# Nanobody variants against a cyanobacterial F5/8 type C domain-containing protein

The target is an F5/8 type C domain-containing protein from Cyanobacteriota.

Target sequence: MASATNWHPVAEVSQGQQQQFVDIDSVELLSQGHVRVGSYYVDSRSGTPQRSDYLTEYDCDRRRFRDVEYNGPVGSSGWLPVAPDPLNSAAMEYVCGLGRG

Starting nanobody, numbered sequentially along the chain: EVQLVESGGGLVQPGGSLRLSCAASGRTSDIGPMAWYRQAPGKGRELVAGINDFGYTDYADSVKGRFTISRDNAKNTLYLQMNSLRPEDTAVYYCAARMNYRHGFAFGDEGLFDYWGQGTLVTVSS

Every structure and every verdict on binding here is computed, and none is measured.

## Aromatic contacts and the CDR1 edge

The first candidate carries S29N/F54G/H103I. In the starting binder, S29 in CDR1 grazes target D43, F54 in CDR2 rests against target V13 and P86, and H103 in CDR3 lies on target F65 and L80. The candidate comes out behind in the prediction and has no reliable pose. Losing rings that cover nonpolar surface is a plausible cause, though the mutations cannot be judged separately.

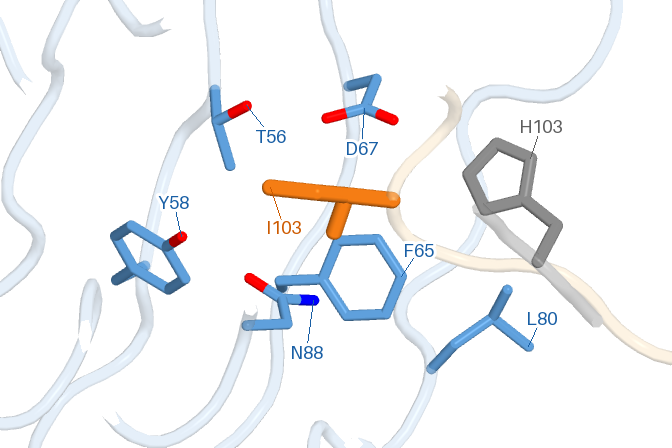
H103I near target F65 and L80, with the old side chain gray, the new one orange and target residues blue. Throughout, dashed lines are the polar contacts of just the one model drawn; the text follows the consensus of the predictions, so the two can differ.

Next, Y56P replaces a CDR2 tyrosine that leans on target P84. This is expected to reduce affinity, and the binder cannot be placed with confidence. Proline probably gives up the ring contact and may also distort the backbone.

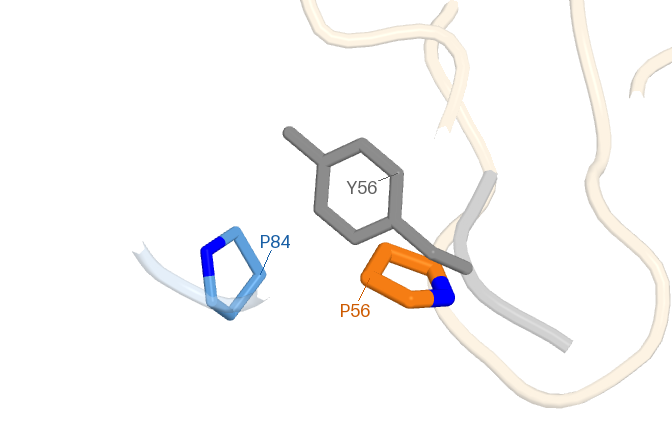
Y56P beside target P84, overlaid on the earlier pose.

D30S removes a CDR1 charge that has no lasting contact with the target. The candidate comes out about level in the prediction, so the starting design remains the incumbent. The serine only brushes target Q50, suggesting that little depends on this position in the starting loop.

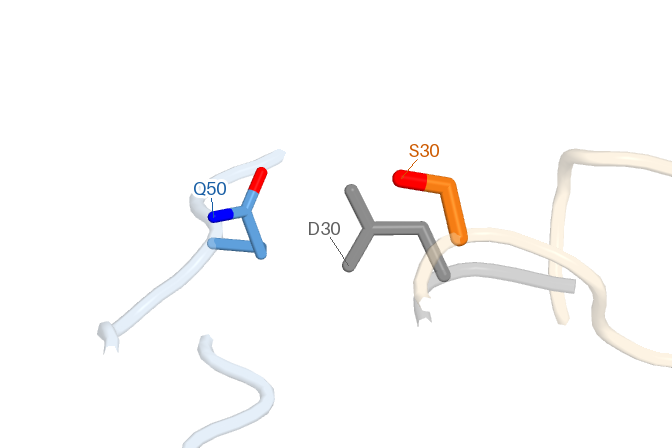
D30S with target Q50.

D30T/F54Q changes the same free aspartate along with the ring that covers target V13 and P86. The result is expected to be a weaker binder, with no dependable pose. Polar glutamine is likely a poor match for valine and proline. Both candidates lacking F54 trail, although neither isolates its role.

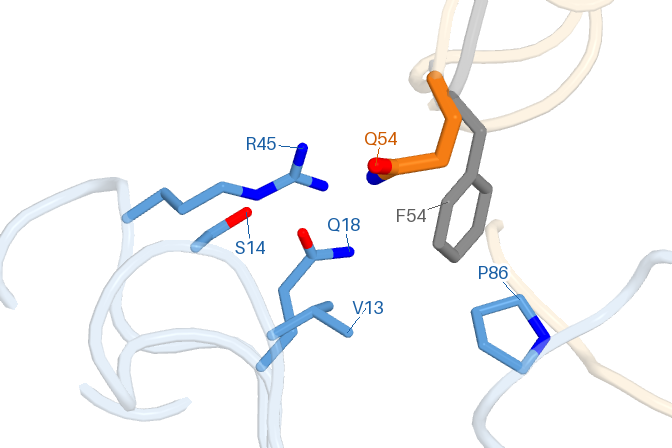
F54Q near target V13, Q18 and P86, overlaid on the earlier pose.

## The salt bridges

D30E/D53L/R102N lengthens residue 30 and neutralizes charges in the other loops. Binder D53 in CDR2 pairs with target R45 while sitting near the like-charged target D43. Binder R102 in CDR3 forms a salt bridge with target D67, hydrogen-bonds to target T56 and lies against target Y54, F65 and N88. In the prediction, this candidate falls behind the incumbent. Its pose is uncertain, but neither leucine nor asparagine can keep a salt bridge, which may outweigh any relief of repulsion.

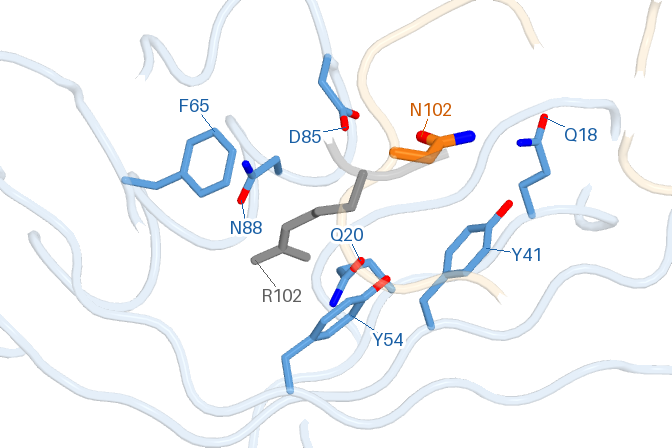
R102N among target Y54, F65 and N88.

## CDR1 and the CDR3 loop

S29F/P33A/A106V alters the serine that grazes target D43, plus P33 in CDR1 and A106 in CDR3, neither of which holds a target contact. It comes out ahead in the prediction and becomes the incumbent. F29 now lies against target Q50, while A33 and V106 stay unengaged. The larger ring may bury more of the glutamine side chain, but a change in loop shape could also contribute.

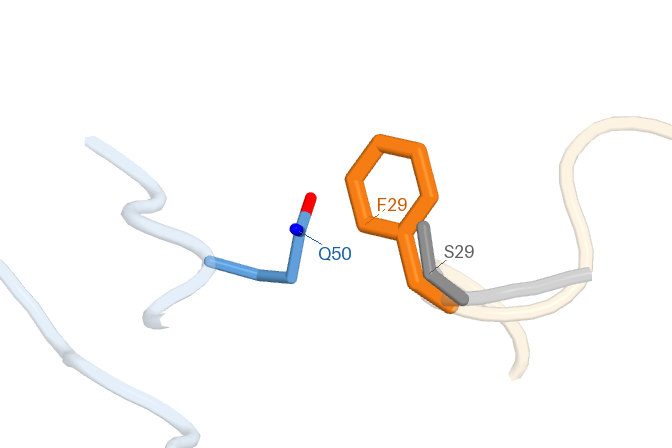
S29F beside target Q50, with the old binder overlaid on the new pose.

D30S is now made in this background, where the aspartate lightly touches target S52, Y70 and N71. It is expected to reduce affinity and is dropped. S30 finds no stable partner, although binder V106 gains a contact with target L80. The aspartate's light contacts may be worth something in this version of the loop.

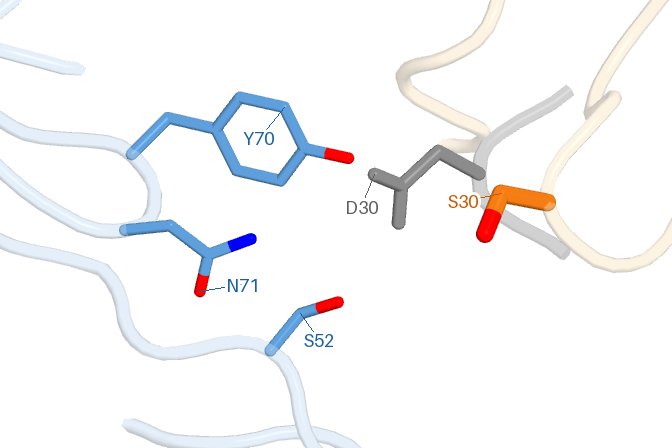
D30S with target S52, Y70 and N71.

D30I/N100W/F105I replaces that aspartate and two CDR3 residues. N100 hydrogen-bonds to target Y54 and D67 and rests on target Y70, while F105 covers target P84 and D85. The candidate lands far behind in the prediction, without a trustworthy pose. Tryptophan probably cannot fit where the small amide makes its bonds, and the other mutations may add to the cost.

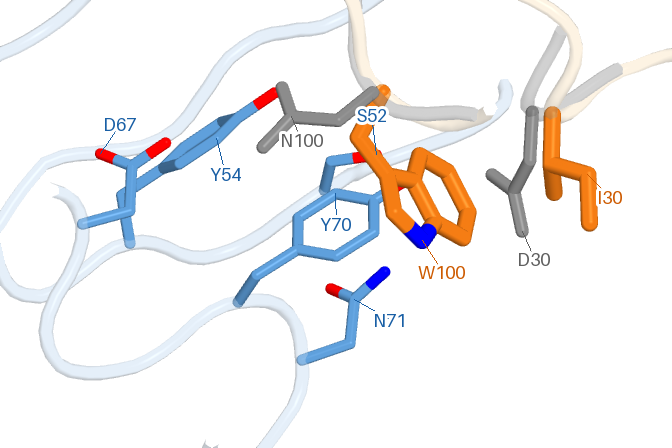
N100W and D30I near target S52, Y54, D67 and Y70, overlaid on the earlier pose.

V106A restores the starting alanine at a position where the incumbent's valine has no persistent target contact. The mutation is expected to enhance affinity and is carried forward. Alanine makes no steady contact either, so the contacts do not explain the gain. The earlier improvement evidently comes from S29F, P33A or both.

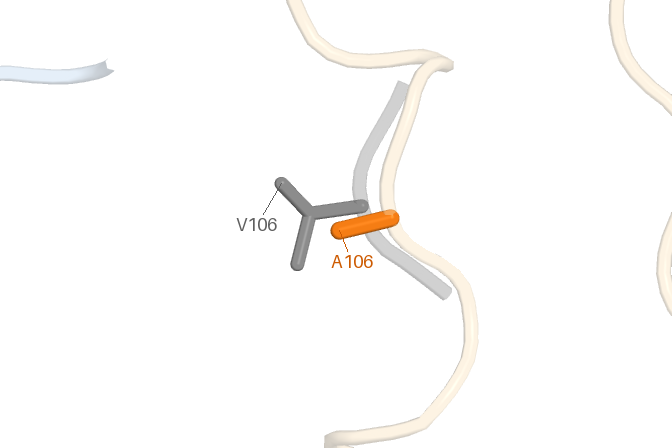
V106A, with no target residue near enough to draw.

## Polar networks across the loops

Y56F/Y101I/R102Q begins with the tyrosine on target P84. In CDR3, Y101 hydrogen-bonds to target Q20 and contacts target Y41, Y54, D85 and L87. R102 retains its packing and its salt bridge to target D67, and here bonds to target Q20, S39 and T56. This candidate is expected to be a much weaker binder, and no reliable pose emerges. Since Y56F keeps its ring, the lost ring at 101 and lost charge at 102 are the likelier causes.

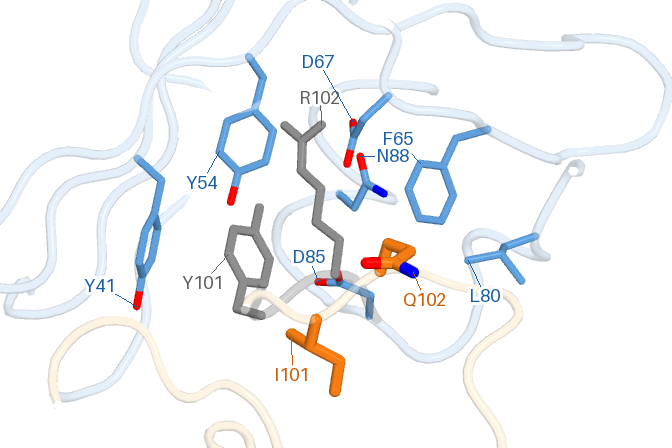
R102Q and Y101I near target Y41, Y54, D67 and D85, overlaid on the earlier pose.

F29S/D30S/D53S puts serines into CDR1 and CDR2. In the incumbent, F29 lies on target Q50, D30 now hydrogen-bonds to target S52 and Y70, and D53 holds target R45 through a salt bridge and a backbone hydrogen bond. The prediction puts this candidate behind. S29 only skims Q50, S30 bonds to target D43, and S53 bonds to target Q18 while keeping the backbone link. Binder F54 also reaches target D85. These new contacts apparently do not repay the loss of the original packing and polar pairings.

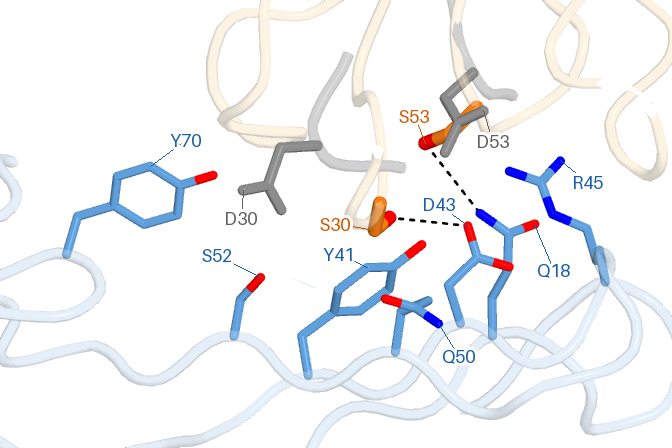
D53S and D30S with target Q18, D43, R45, S52 and Y70.

F29E/D30S/N100R exchanges the ring on target Q50, the aspartate bonded to target S52 and Y70, and the asparagine bonded to target Y54 and D67. A large reduction in affinity is expected, and the pose is unresolved. Arginine could in principle pair with D67, but it may be too long for this site. The CDR1 mutations could share the blame.

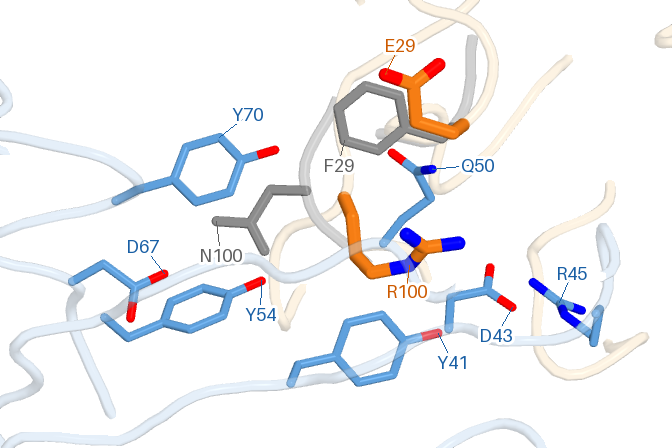
N100R and F29E near target Q50, Y54, D67 and Y70, overlaid on the earlier pose.

D30S is then made alone, removing the carboxylate that bonds to target S52 and Y70. It comes out behind in the prediction. The serine holds no contact, probably because it is too short to reach those partners. The same mutation is neutral in the starting design, so its cost seems to depend on whether D30 is engaged.

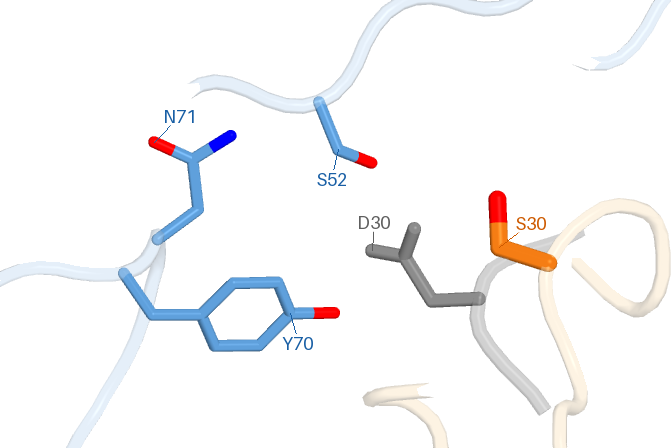
D30S beside target S52, Y70 and N71.

## Position 29 and the CDR3 arginines

F29Y/R102Y adds a hydroxyl to the ring on target Q50 and replaces the arginine paired with target D67. The candidate is expected to be a far weaker binder. With no convincing pose to inspect, the likeliest explanation is that tyrosine supplies neither arginine's charge nor its spread of hydrogen bond donors.

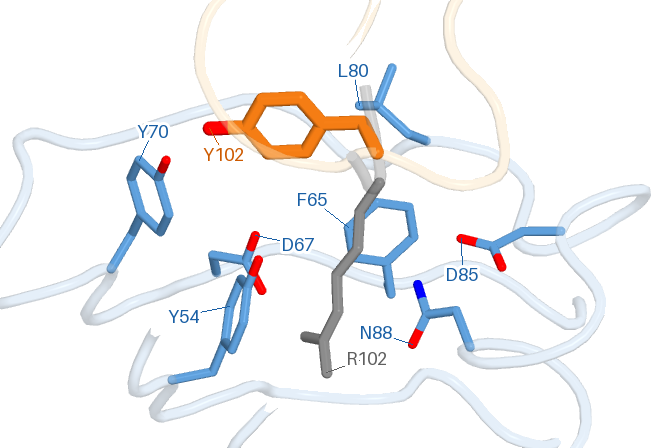
R102Y near target Y54, F65 and D67, overlaid on the earlier pose.

F29Y/R98A pairs the same change beside target Q50 with the removal of a CDR3 arginine that has no stable target contact. This combination is expected to enhance affinity, and it becomes the incumbent. Y29 only grazes Q50 and A98 stays unengaged, but contacts shift elsewhere. Binder M99 gains a backbone hydrogen bond to target Y70, D53 settles against target R45, and F54 reaches target Q18. Meanwhile, binder D30 loses its bonds to target S52 and Y70, and Y101 loses its bond to target Q20.

The benefit may come from reseating the loops, and neither mutation can be credited alone. Because Y29 is tolerated here, R102Y looks more responsible for the previous result.

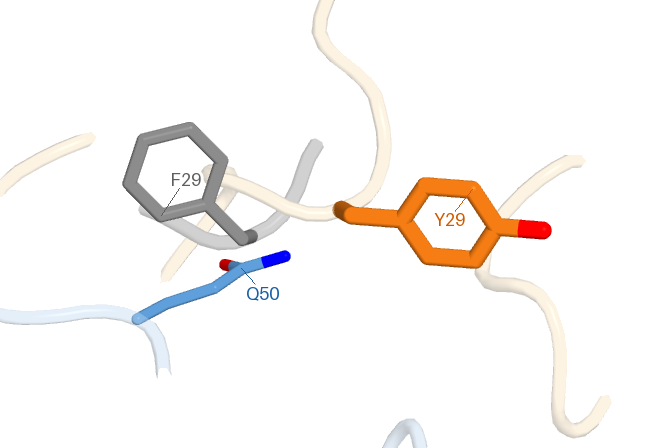
F29Y beside target Q50.

## Around target R45 and Y70

D30S/D53S/M99K changes an aspartate that now just brushes target Q50, the aspartate paired with target R45, and the methionine that rests on target Y70 and shares a backbone bond with it. The candidate trails the incumbent by a wide margin in the prediction and cannot be placed reliably. Losing the salt bridge while putting a charge in place of methionine's nonpolar packing is a plausible reason.

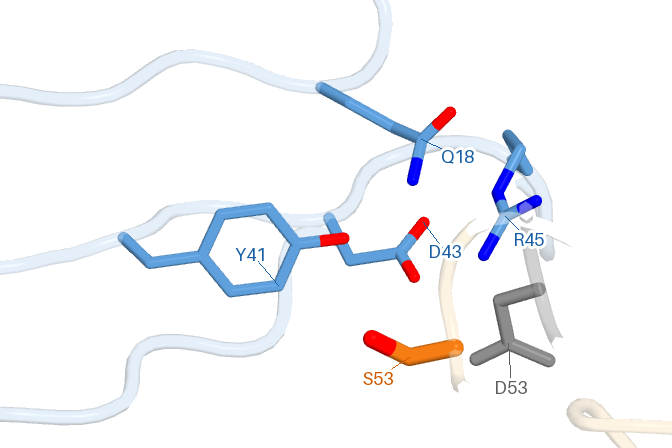
D53S with target Q18, Y41, D43 and R45.

N100G removes the side chain that hydrogen-bonds to target Y54 and D67 and nestles against target Y54 and Y70. This is expected to reduce affinity sharply. G100 makes a backbone bond to Y70, while binder M99 loses its own. Binder Y101 trades a hydrogen bond with target D85 for one with target Q20 and gains contact with target L87, and Y29 settles onto target Q50. These gains apparently cannot replace the amide's bonds, and glycine may also loosen the loop.

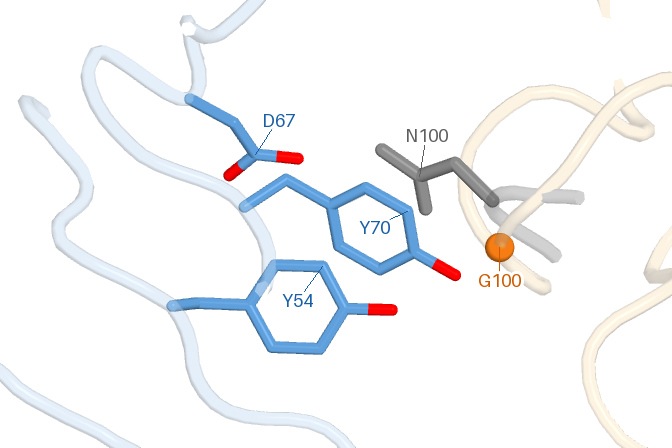
N100G with target Y54, D67 and Y70.

N100I puts a branched, nonpolar side chain of similar size in place of the amide bonded to target Y54 and D67. It comes out far behind in the prediction. The binder adopts a different pose, with I100 against target P86 and making a backbone bond to target Q18. Together with N100G, this suggests that the original site needs hydrogen bonding as well as a suitable size.

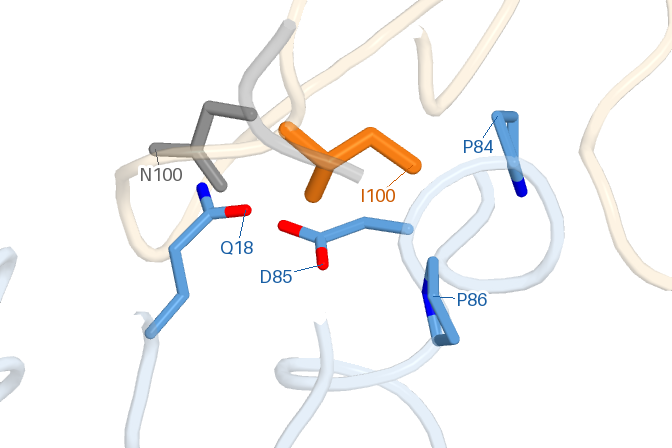
N100I near target Q18 and P86, with the old binder overlaid on the new pose.

## The whole interface

The top-ranked design carries S29Y/P33A/R98A relative to the start. It is expected to be a much stronger binder, and its interface is predicted with confidence.

Final sequence: EVQLVESGGGLVQPGGSLRLSCAASGRTYDIGAMAWYRQAPGKGRELVAGINDFGYTDYADSVKGRFTISRDNAKNTLYLQMNSLRPEDTAVYYCAAAMNYRHGFAFGDEGLFDYWGQGTLVTVSS

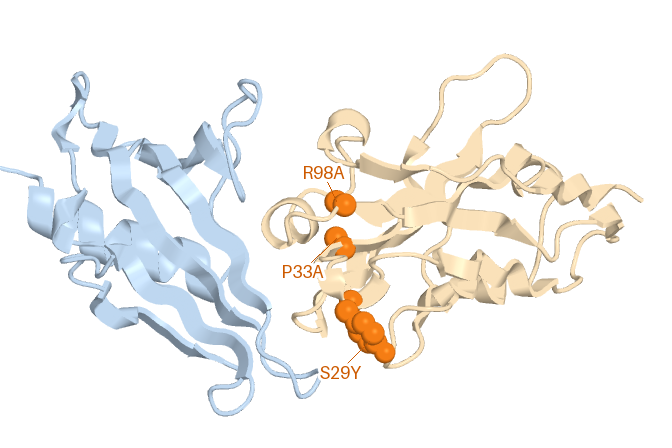
The final complex, with the target pale blue, the binder pale orange and side chains that differ from the start as orange spheres.

The predictions favor a binder whose CDR3 meets target Y54 and D67 with well-matched polar groups. The clearest case is the compact amide of N100, since glycine and isoleucine each fare far worse on their own, as do combinations containing tryptophan or arginine. An arginine at 102, pairing with target D67 and bonding to target T56, also appears important, though it is only changed alongside other residues.

Around that center, the favored design keeps binder F54 over target V13, Y41, P86 and L87, Y101 against target Y41 and D85, F105 on target P84 and D85, M99 on target Y70, and acidic D53 opposite target R45. Support for these comes from contacts and combined mutations. An aromatic residue at 29 with alanines at 33 and 98 is favored as a set, and alanine is preferred to valine at 106.

The predictions argue against proline at 56, against shortening D30 while it is engaged, and against trading interface rings or salt bridges for smaller neutral side chains, even when new hydrogen bonds appear in their place.